Student: The target is a CarD-like/TRCF RNAP-interacting domain-containing protein from Bacteroidota.

Target sequence: MKIQTGDIFSIKTNKGYGFIQYVENIEVFGEYVRILAPIKAEKNITQSEIDEMERWNIYFPLKIAHRRKIVDFIGKYELPSNYVAHENVRTEHNIRGEHLGWRIVNRKTLAAEFKKKLDEKDLKLSPHGIFNDTLIIEYLESDWKLENWR

Starting minibinder: MKLILIFFDKKGNVVAVFKPKLPKEEAERILKKIKSGKYPLIEGVDIEDVDFVSTPSSKDHDEFDEEVVEDTLERFIKVYGGGVAVEPEEDQ

Folding the sequences together gives this model.
Amino acid sequence: MKIQTGDIFSIKTNKGYGFIQYVENIEVFGEYVRILAPIKAEKNITQSEIDEMERWNIYFPLKIAHRRKIVDFIGKYELPSNYVAHENVRTEHNIRGEHLGWRIVNRKTLAAEFKKKLDEKDLKLSPHGIFNDTLIIEYLESDWKLENWR
Amino acid sequence: MKLILIFFDKKGNVVAVFKPKLPKEEAERILKKIKSGKYPLIEGVDIEDVDFVSTPSSKDHDEFDEEVVEDTLERFIKVYGGGVAVEPEEDQ
Repeated sequence: MKIQTGDIFSIKTNKGYGFIQYVENIEVFGEYVRILAPIKAEKNITQSEIDEMERWNIYFPLKIAHRRKIVDFIGKYELPSNYVAHENVRTEHNIRGEHLGWRIVNRKTLAAEFKKKLDEKDLKLSPHGIFNDTLIIEYLESDWKLENWR
Repeated sequence: MKLILIFFDKKGNVVAVFKPKLPKEEAERILKKIKSGKYPLIEGVDIEDVDFVSTPSSKDHDEFDEEVVEDTLERFIKVYGGGVAVEPEEDQ
């Protein structure tokens, strides 16, 4: 299957189906996706629901997950009008298990700034990295929120 | 089996750290491919001296399979043009 920008996939959780939208391929990290807000009993979603703010963005091996039936293709949809994926992302700066602070990373250039403490605006930044399906499911089931990851 | 994969650019700078956990057989195949020269191996790296940020997850060693790990290796090496250091961790 050739995955196209805007394509929607479902992922099953113990609370119902979550939804994932393909945004773009980034050469280094692969498929960049939106983890959408709704969790529904059925594998259907409307463009209105897709247009709502995503929970977070992440790199996810979407093509592999689909081939393995971990996610199901729902249909071809659009990104929200004038959608621009966030330029910056964030990650913990840990050395030998010690949390030293955070790095604010430009998603495309990988330029990074170290911060000992996050600013309020930094709390809106998505993780820098690659998630597997199990972590996405766990975060959906626990209602994981960016603002609580500090 | 846990792996620590450290990626370098052409100048020898650390540019990424990836810490997957895989079934032992799959991890051993990855180690064999790296050590056999399929990927440019960087040796003599002290993991404790690396201060680069790892790929975030709920834990450092999220589970991935061999295909995802190889895809990641190929992409990072293609883009940065350097090599990879690897250190396995025993489950003790």

Tutor: All structures and effects on binding here are computational predictions, not measurements.

Student: Would you expect E67R to help this binder engage the target?

Tutor: No, it should hinder engagement. E67, in the binder's second helix, rests against target I64 and forms salt bridges with target R67 and R68. The mutant has no reliable predicted placement, plausibly because arginine brings positive charge to an already positive patch.

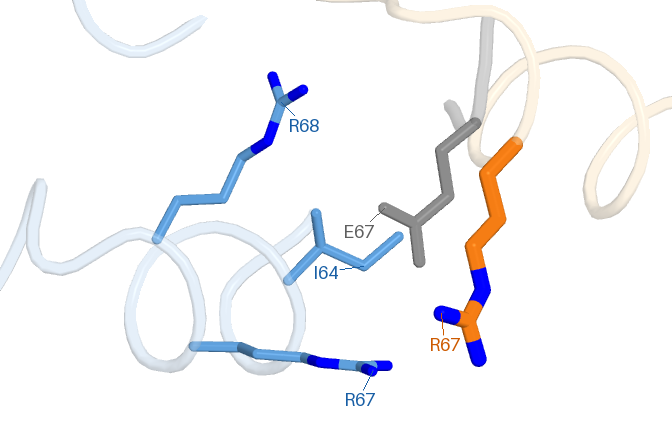
E67R beside target I64, R67 and R68, with the old side chain gray, the new one orange and target residues blue. The close-ups each come from a single predicted structure, whose polar contacts are dashed; the discussion ignores those that don't recur across predictions.

Student: Is binding gained or reduced with R75E?

Tutor: Reduced, by prediction. R75, further along that helix, lies against target V28 and G30. With glutamate the binding mode becomes uncertain. Repulsion from nearby target E27 is one possible cause.

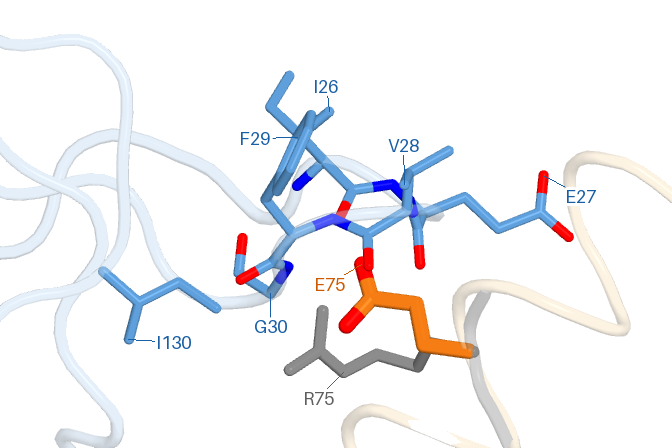
R75E overlaid on the parent's pose, near target E27, V28, F29 and G30.

Student: Is the effect of E67H on affinity positive, negative, or null?

Tutor: Negative, as modelled, and the binder cannot be placed with confidence. Histidine, like arginine, lacks the negative charge that pairs with target R67 and R68, which suggests that the acid itself matters.

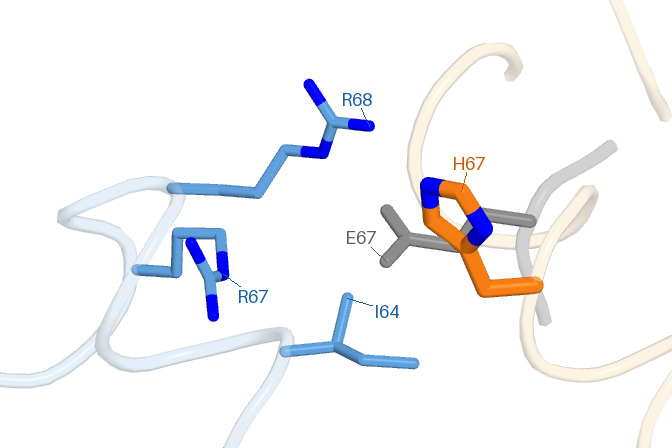
E67H beside target I64, R67 and R68.

Student: Would you expect S57R, S58A, E63T and V68L together to help?

Tutor: No, they should hinder engagement. Binder loop residues S57 and S58 have no lasting contacts, but the E63 backbone hydrogen-bonds to target N132, and helical V68 fits against target P61 and I64. Leucine might crowd that spot, though with four mutations and no dependable pose, the cause stays open. The starting design remains the parent sequence.

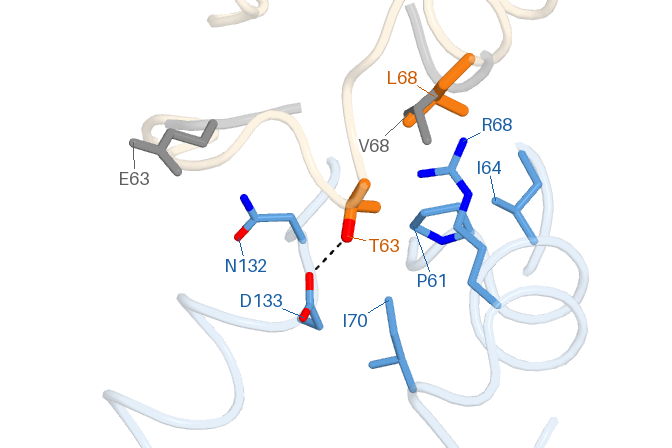
V68L and E63T with target P61, I64 and N132.

Student: Is binding gained or reduced with D65P?

Tutor: Gained, in the prediction, so it enters the parent sequence. D65, in the loop just before the binder's second helix, forms a salt bridge with target R68, whereas proline simply leans against that arginine. Proline restricts the backbone, so a better-organized loop may outweigh the lost charge pair.

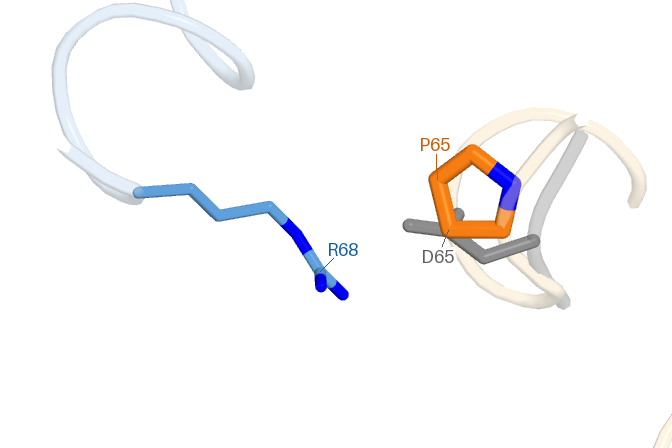
D65P beside target R68.

Student: Is the effect of F76P positive, negative, or null?

Tutor: Strongly negative for predicted affinity. Binder F76 covers target V28 and F29, and the mutant finds no convincing pose. Within a helix, proline removes a backbone hydrogen bond, so it probably distorts the structure as well as giving up hydrophobic contact.

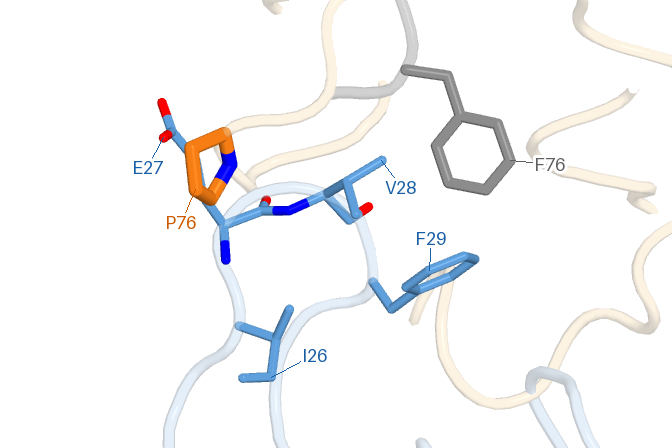
F76P overlaid on the parent's pose, near target V28 and F29.

Student: Would you expect D62Q to help the binder engage?

Tutor: Yes, it should help greatly, and it is carried forward. In the binder's loop, aspartate touches target L135. Glutamine hydrogen-bonds to the backbone of target I130 and N132 and nestles against F131 and N132. It is longer, and its amide can donate hydrogen bonds as well as accept them, which likely suits this exposed backbone.

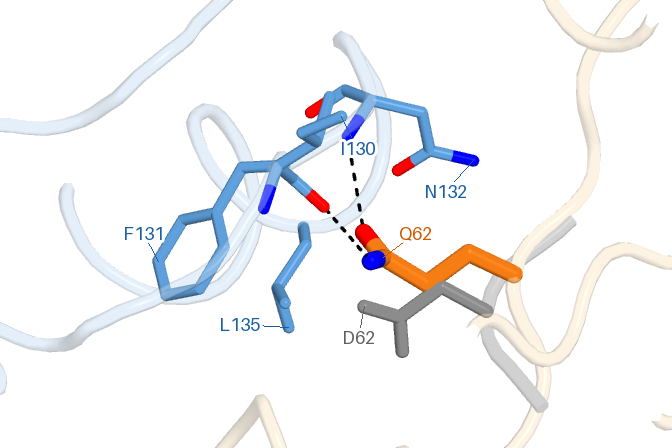
D62Q with target I130, F131, N132 and L135.

Student: Is binding gained or reduced with A16F?

Tutor: A gain is predicted, and F16 joins the parent sequence. Alanine, on the binder's second strand, makes no consistent contact, while phenylalanine reaches target F29, H128 and G129. The ring appears to fill space that a methyl group leaves empty.

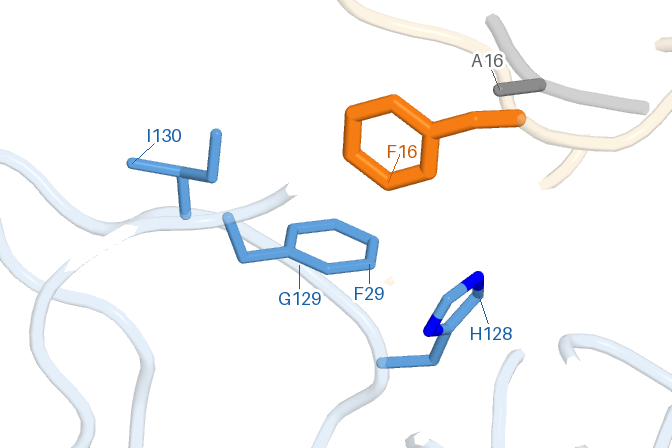
A16F with target F29, H128, G129 and I130.

Student: Is the combined effect of F52S, V53G, F76I and V79K positive, negative, or null?

Tutor: About null, as computed, so none is kept. In the binder's loop, F52S trades packing against target H93 and R103 for a backbone hydrogen bond with N94, and V53G loses a backbone bond to target T91. In the helix, I76 still meets target V28 and F29, while K79 keeps contact with V28 and forms a salt bridge with target E27. Binder D51 and S57 also gain contacts, so gains and losses may cancel.

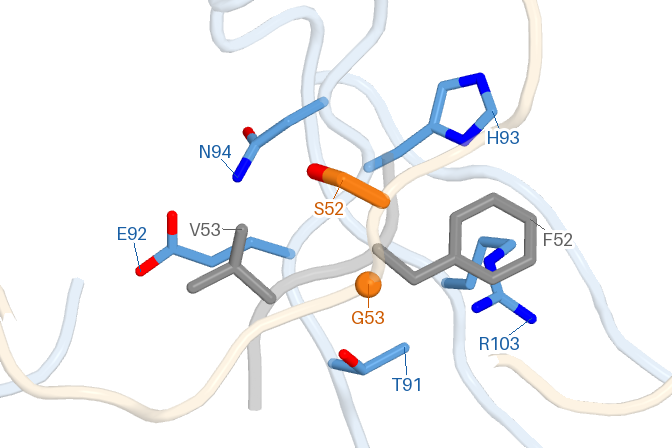
F52S and V53G with target T91, H93, N94 and R103.

Student: Would you expect E48Q, Q62V, E63T and Y80R to help?

Tutor: No, this step should hinder engagement. E48Q turns a salt bridge with target R96 into a hydrogen bond, and Q62V loses the bonds to the target backbone at I130 and N132. Binder T63 keeps its backbone bond, while Y80R leaves target V28 for T109, still touching L110. Losing the glutamine is a reasonable suspect, but it is not isolated here.

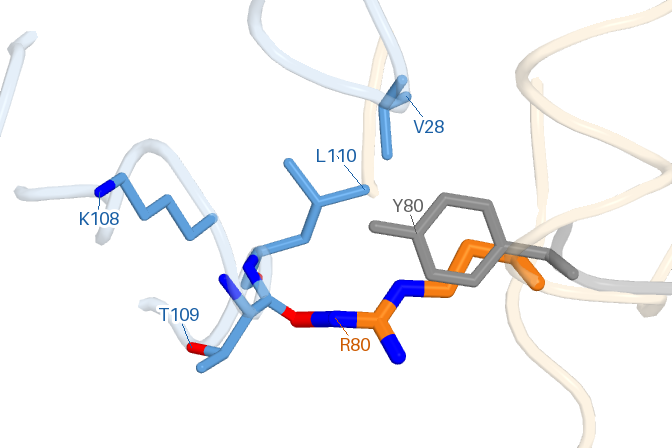
Y80R with target V28, T109 and L110.

Student: Is binding gained or reduced with S58D?

Tutor: Neither; predicted binding is essentially unchanged, and the parent sequence stands. Neither serine nor aspartate holds a contact with the target from this loop position.

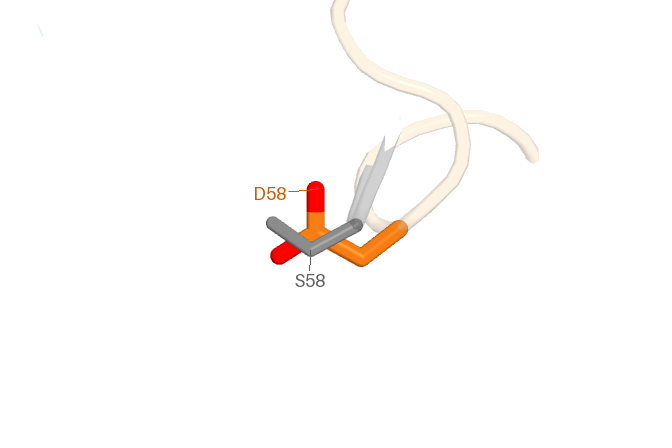
S58D, with no target residue close enough to draw.

Student: Is the effect of E63S positive, negative, or null?

Tutor: Null, by prediction, so it is not adopted. Both residues bond to target N132 through the binder's backbone, which may explain why the side chain makes little difference.

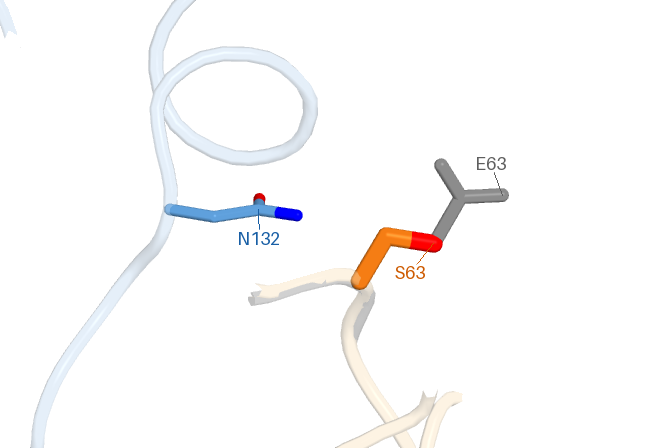
E63S beside target N132.

Student: Would you expect D46Y, E63G, P65V and E67F to help?

Tutor: No, they should hinder engagement severely. D46Y loses a salt bridge to target R96, and E67F loses one to target R67 while still touching I64. E63G drops the backbone bond to target N132, and P65V moves from target R68 to N132. The whole binder shifts, gaining some contacts, but its P56 leaves target W149 and its Q62 leaves target I130 and F131. No single mutation can take the blame.

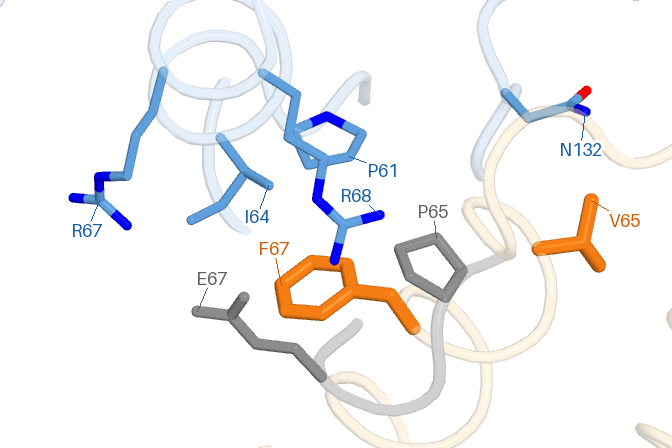
E67F and P65V with target I64, R67, R68 and N132.

Student: Is binding gained or reduced with T55S?

Tutor: Neither; it's about unchanged in the prediction, and T55 stays. Both loop residues touch target F131, and serine adds a hydrogen bond to target Y139. The contacts don't explain why that brings no benefit.

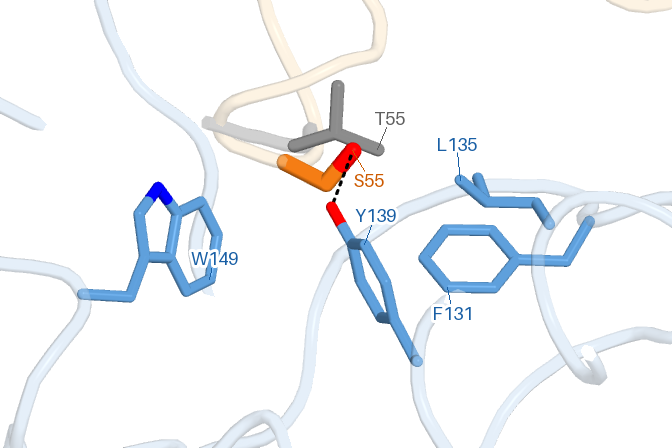
T55S with target F131, L135, Y139 and W149.

Student: Is the effect of V15W on affinity positive, negative, or null?

Tutor: It is expected to be strongly negative. V15, on the binder's second strand, only grazes target L110, and with tryptophan no trustworthy pose emerges. The large ring may clash with the target or disturb the binder's own fold. A light contact need not mean spare room.

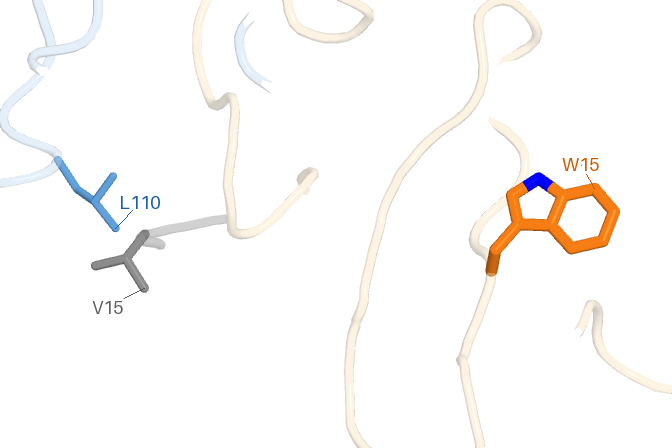
V15W overlaid on the parent's pose, near target L110.

Student: Would you expect F76K to help?

Tutor: No, it should greatly hinder engagement. Lysine retains contact with target V28 but loses F29, and the binder changes position. Isoleucine keeps both contacts in the earlier combined step, so this patch seems to want a hydrophobic partner, though perhaps not strictly an aromatic one.

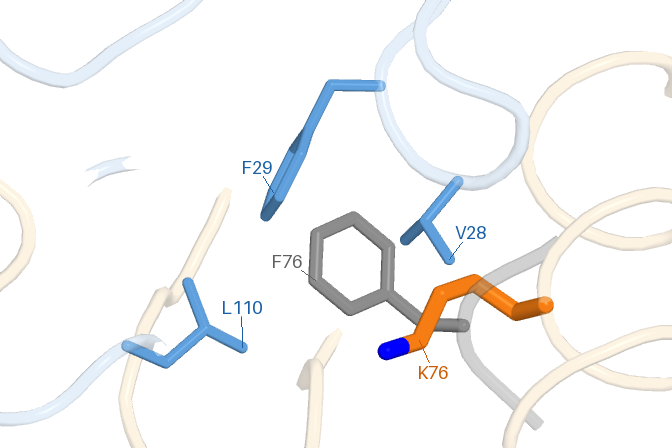
F76K with target V28, F29 and L110.

Student: Is binding gained or reduced with F52T, V53S, S58D and Y80V?

Tutor: Gained, as modelled, and all four enter the parent sequence. V53S exchanges a backbone bond to target T91 for hydrogen bonds to target N94 and the E92 backbone. F52T gives up target H93 and R103 and only brushes N94. Y80V keeps target V28 but releases L110, and binder V15 gains a backbone bond to target H128. Binder D58 still has no regular partner and is neutral alone. The serine's new bonds may contribute, but the credit belongs to the group.

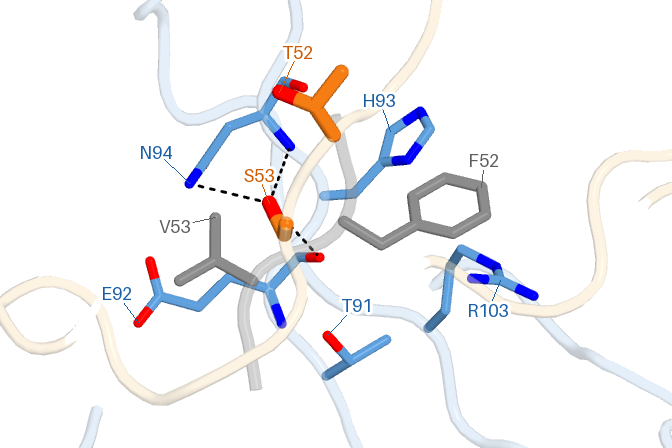
V53S and F52T with target T91, E92, H93, N94 and R103.

Student: Is the effect of Q62R positive, negative, or null?

Tutor: Null for predicted affinity, so Q62 stays. Arginine loses the bonds to the target backbone at I130 and N132, but hydrogen-bonds to target T134 and forms a salt bridge with target E138. Binder D51 also pairs with target R103. One set of polar contacts seems to compensate for another.

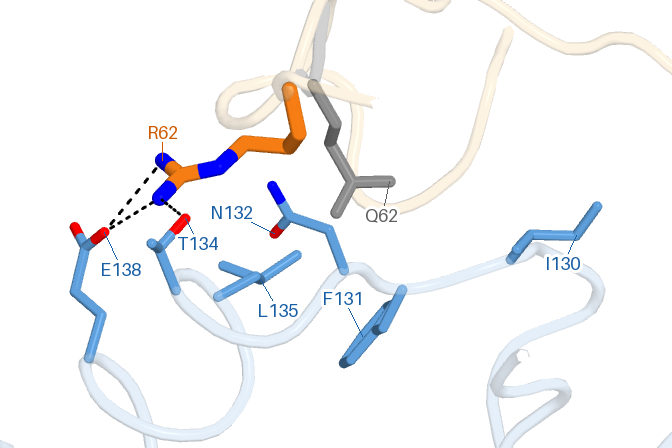
Q62R with target I130, N132, T134, L135 and E138.

Student: Which design ranks best overall?

Tutor: The one carrying A16F, F52T, V53S, S58D, D62Q, D65P and Y80V. It is predicted to bind far better than the start, with a confidently modelled interface.

Its sequence: MKLILIFFDKKGNVVFVFKPKLPKEEAERILKKIKSGKYPLIEGVDIEDVDTSSTPSDKDHQEFPEEVVEDTLERFIKVVGGGVAVEPEEDQ

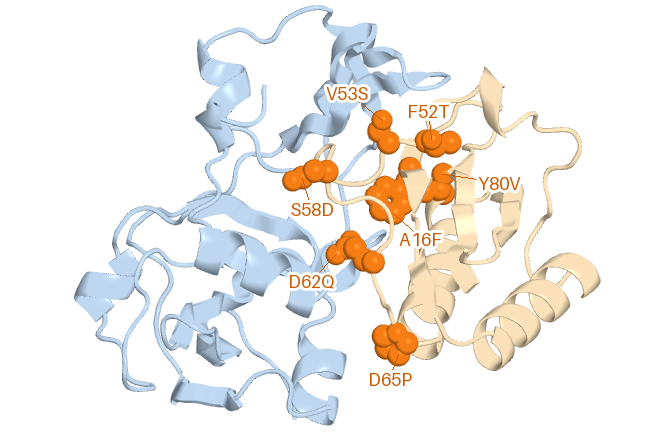
The final complex, with the target pale blue, the binder pale orange and side chains that differ from the start as orange spheres.

Student: What does this target want from a binder?

Tutor: The predictions favor hydrophobic cover for target V28, F29 and the stretch from H128 to F131, supplied by binder F16, F64 and F76. They also favor a long polar side chain at binder position 62: glutamine to bond with the target's backbone, or arginine to reach target E138. Facing target R67 and R68, they prefer glutamate at binder position 67 and proline in the loop at 65.

The best model also sets binder P56 among the target's aromatic residues, pairs binder D49 with target R96, and places small polar residues at 52 and 53, though those two are supported only as part of a group. Binder positions 55, 58 and 63 tolerate the single mutations tried.

The predictions argue against removing the acid at binder position 67, reversing the charge at 75, putting tryptophan at 15, or placing proline or lysine at 76.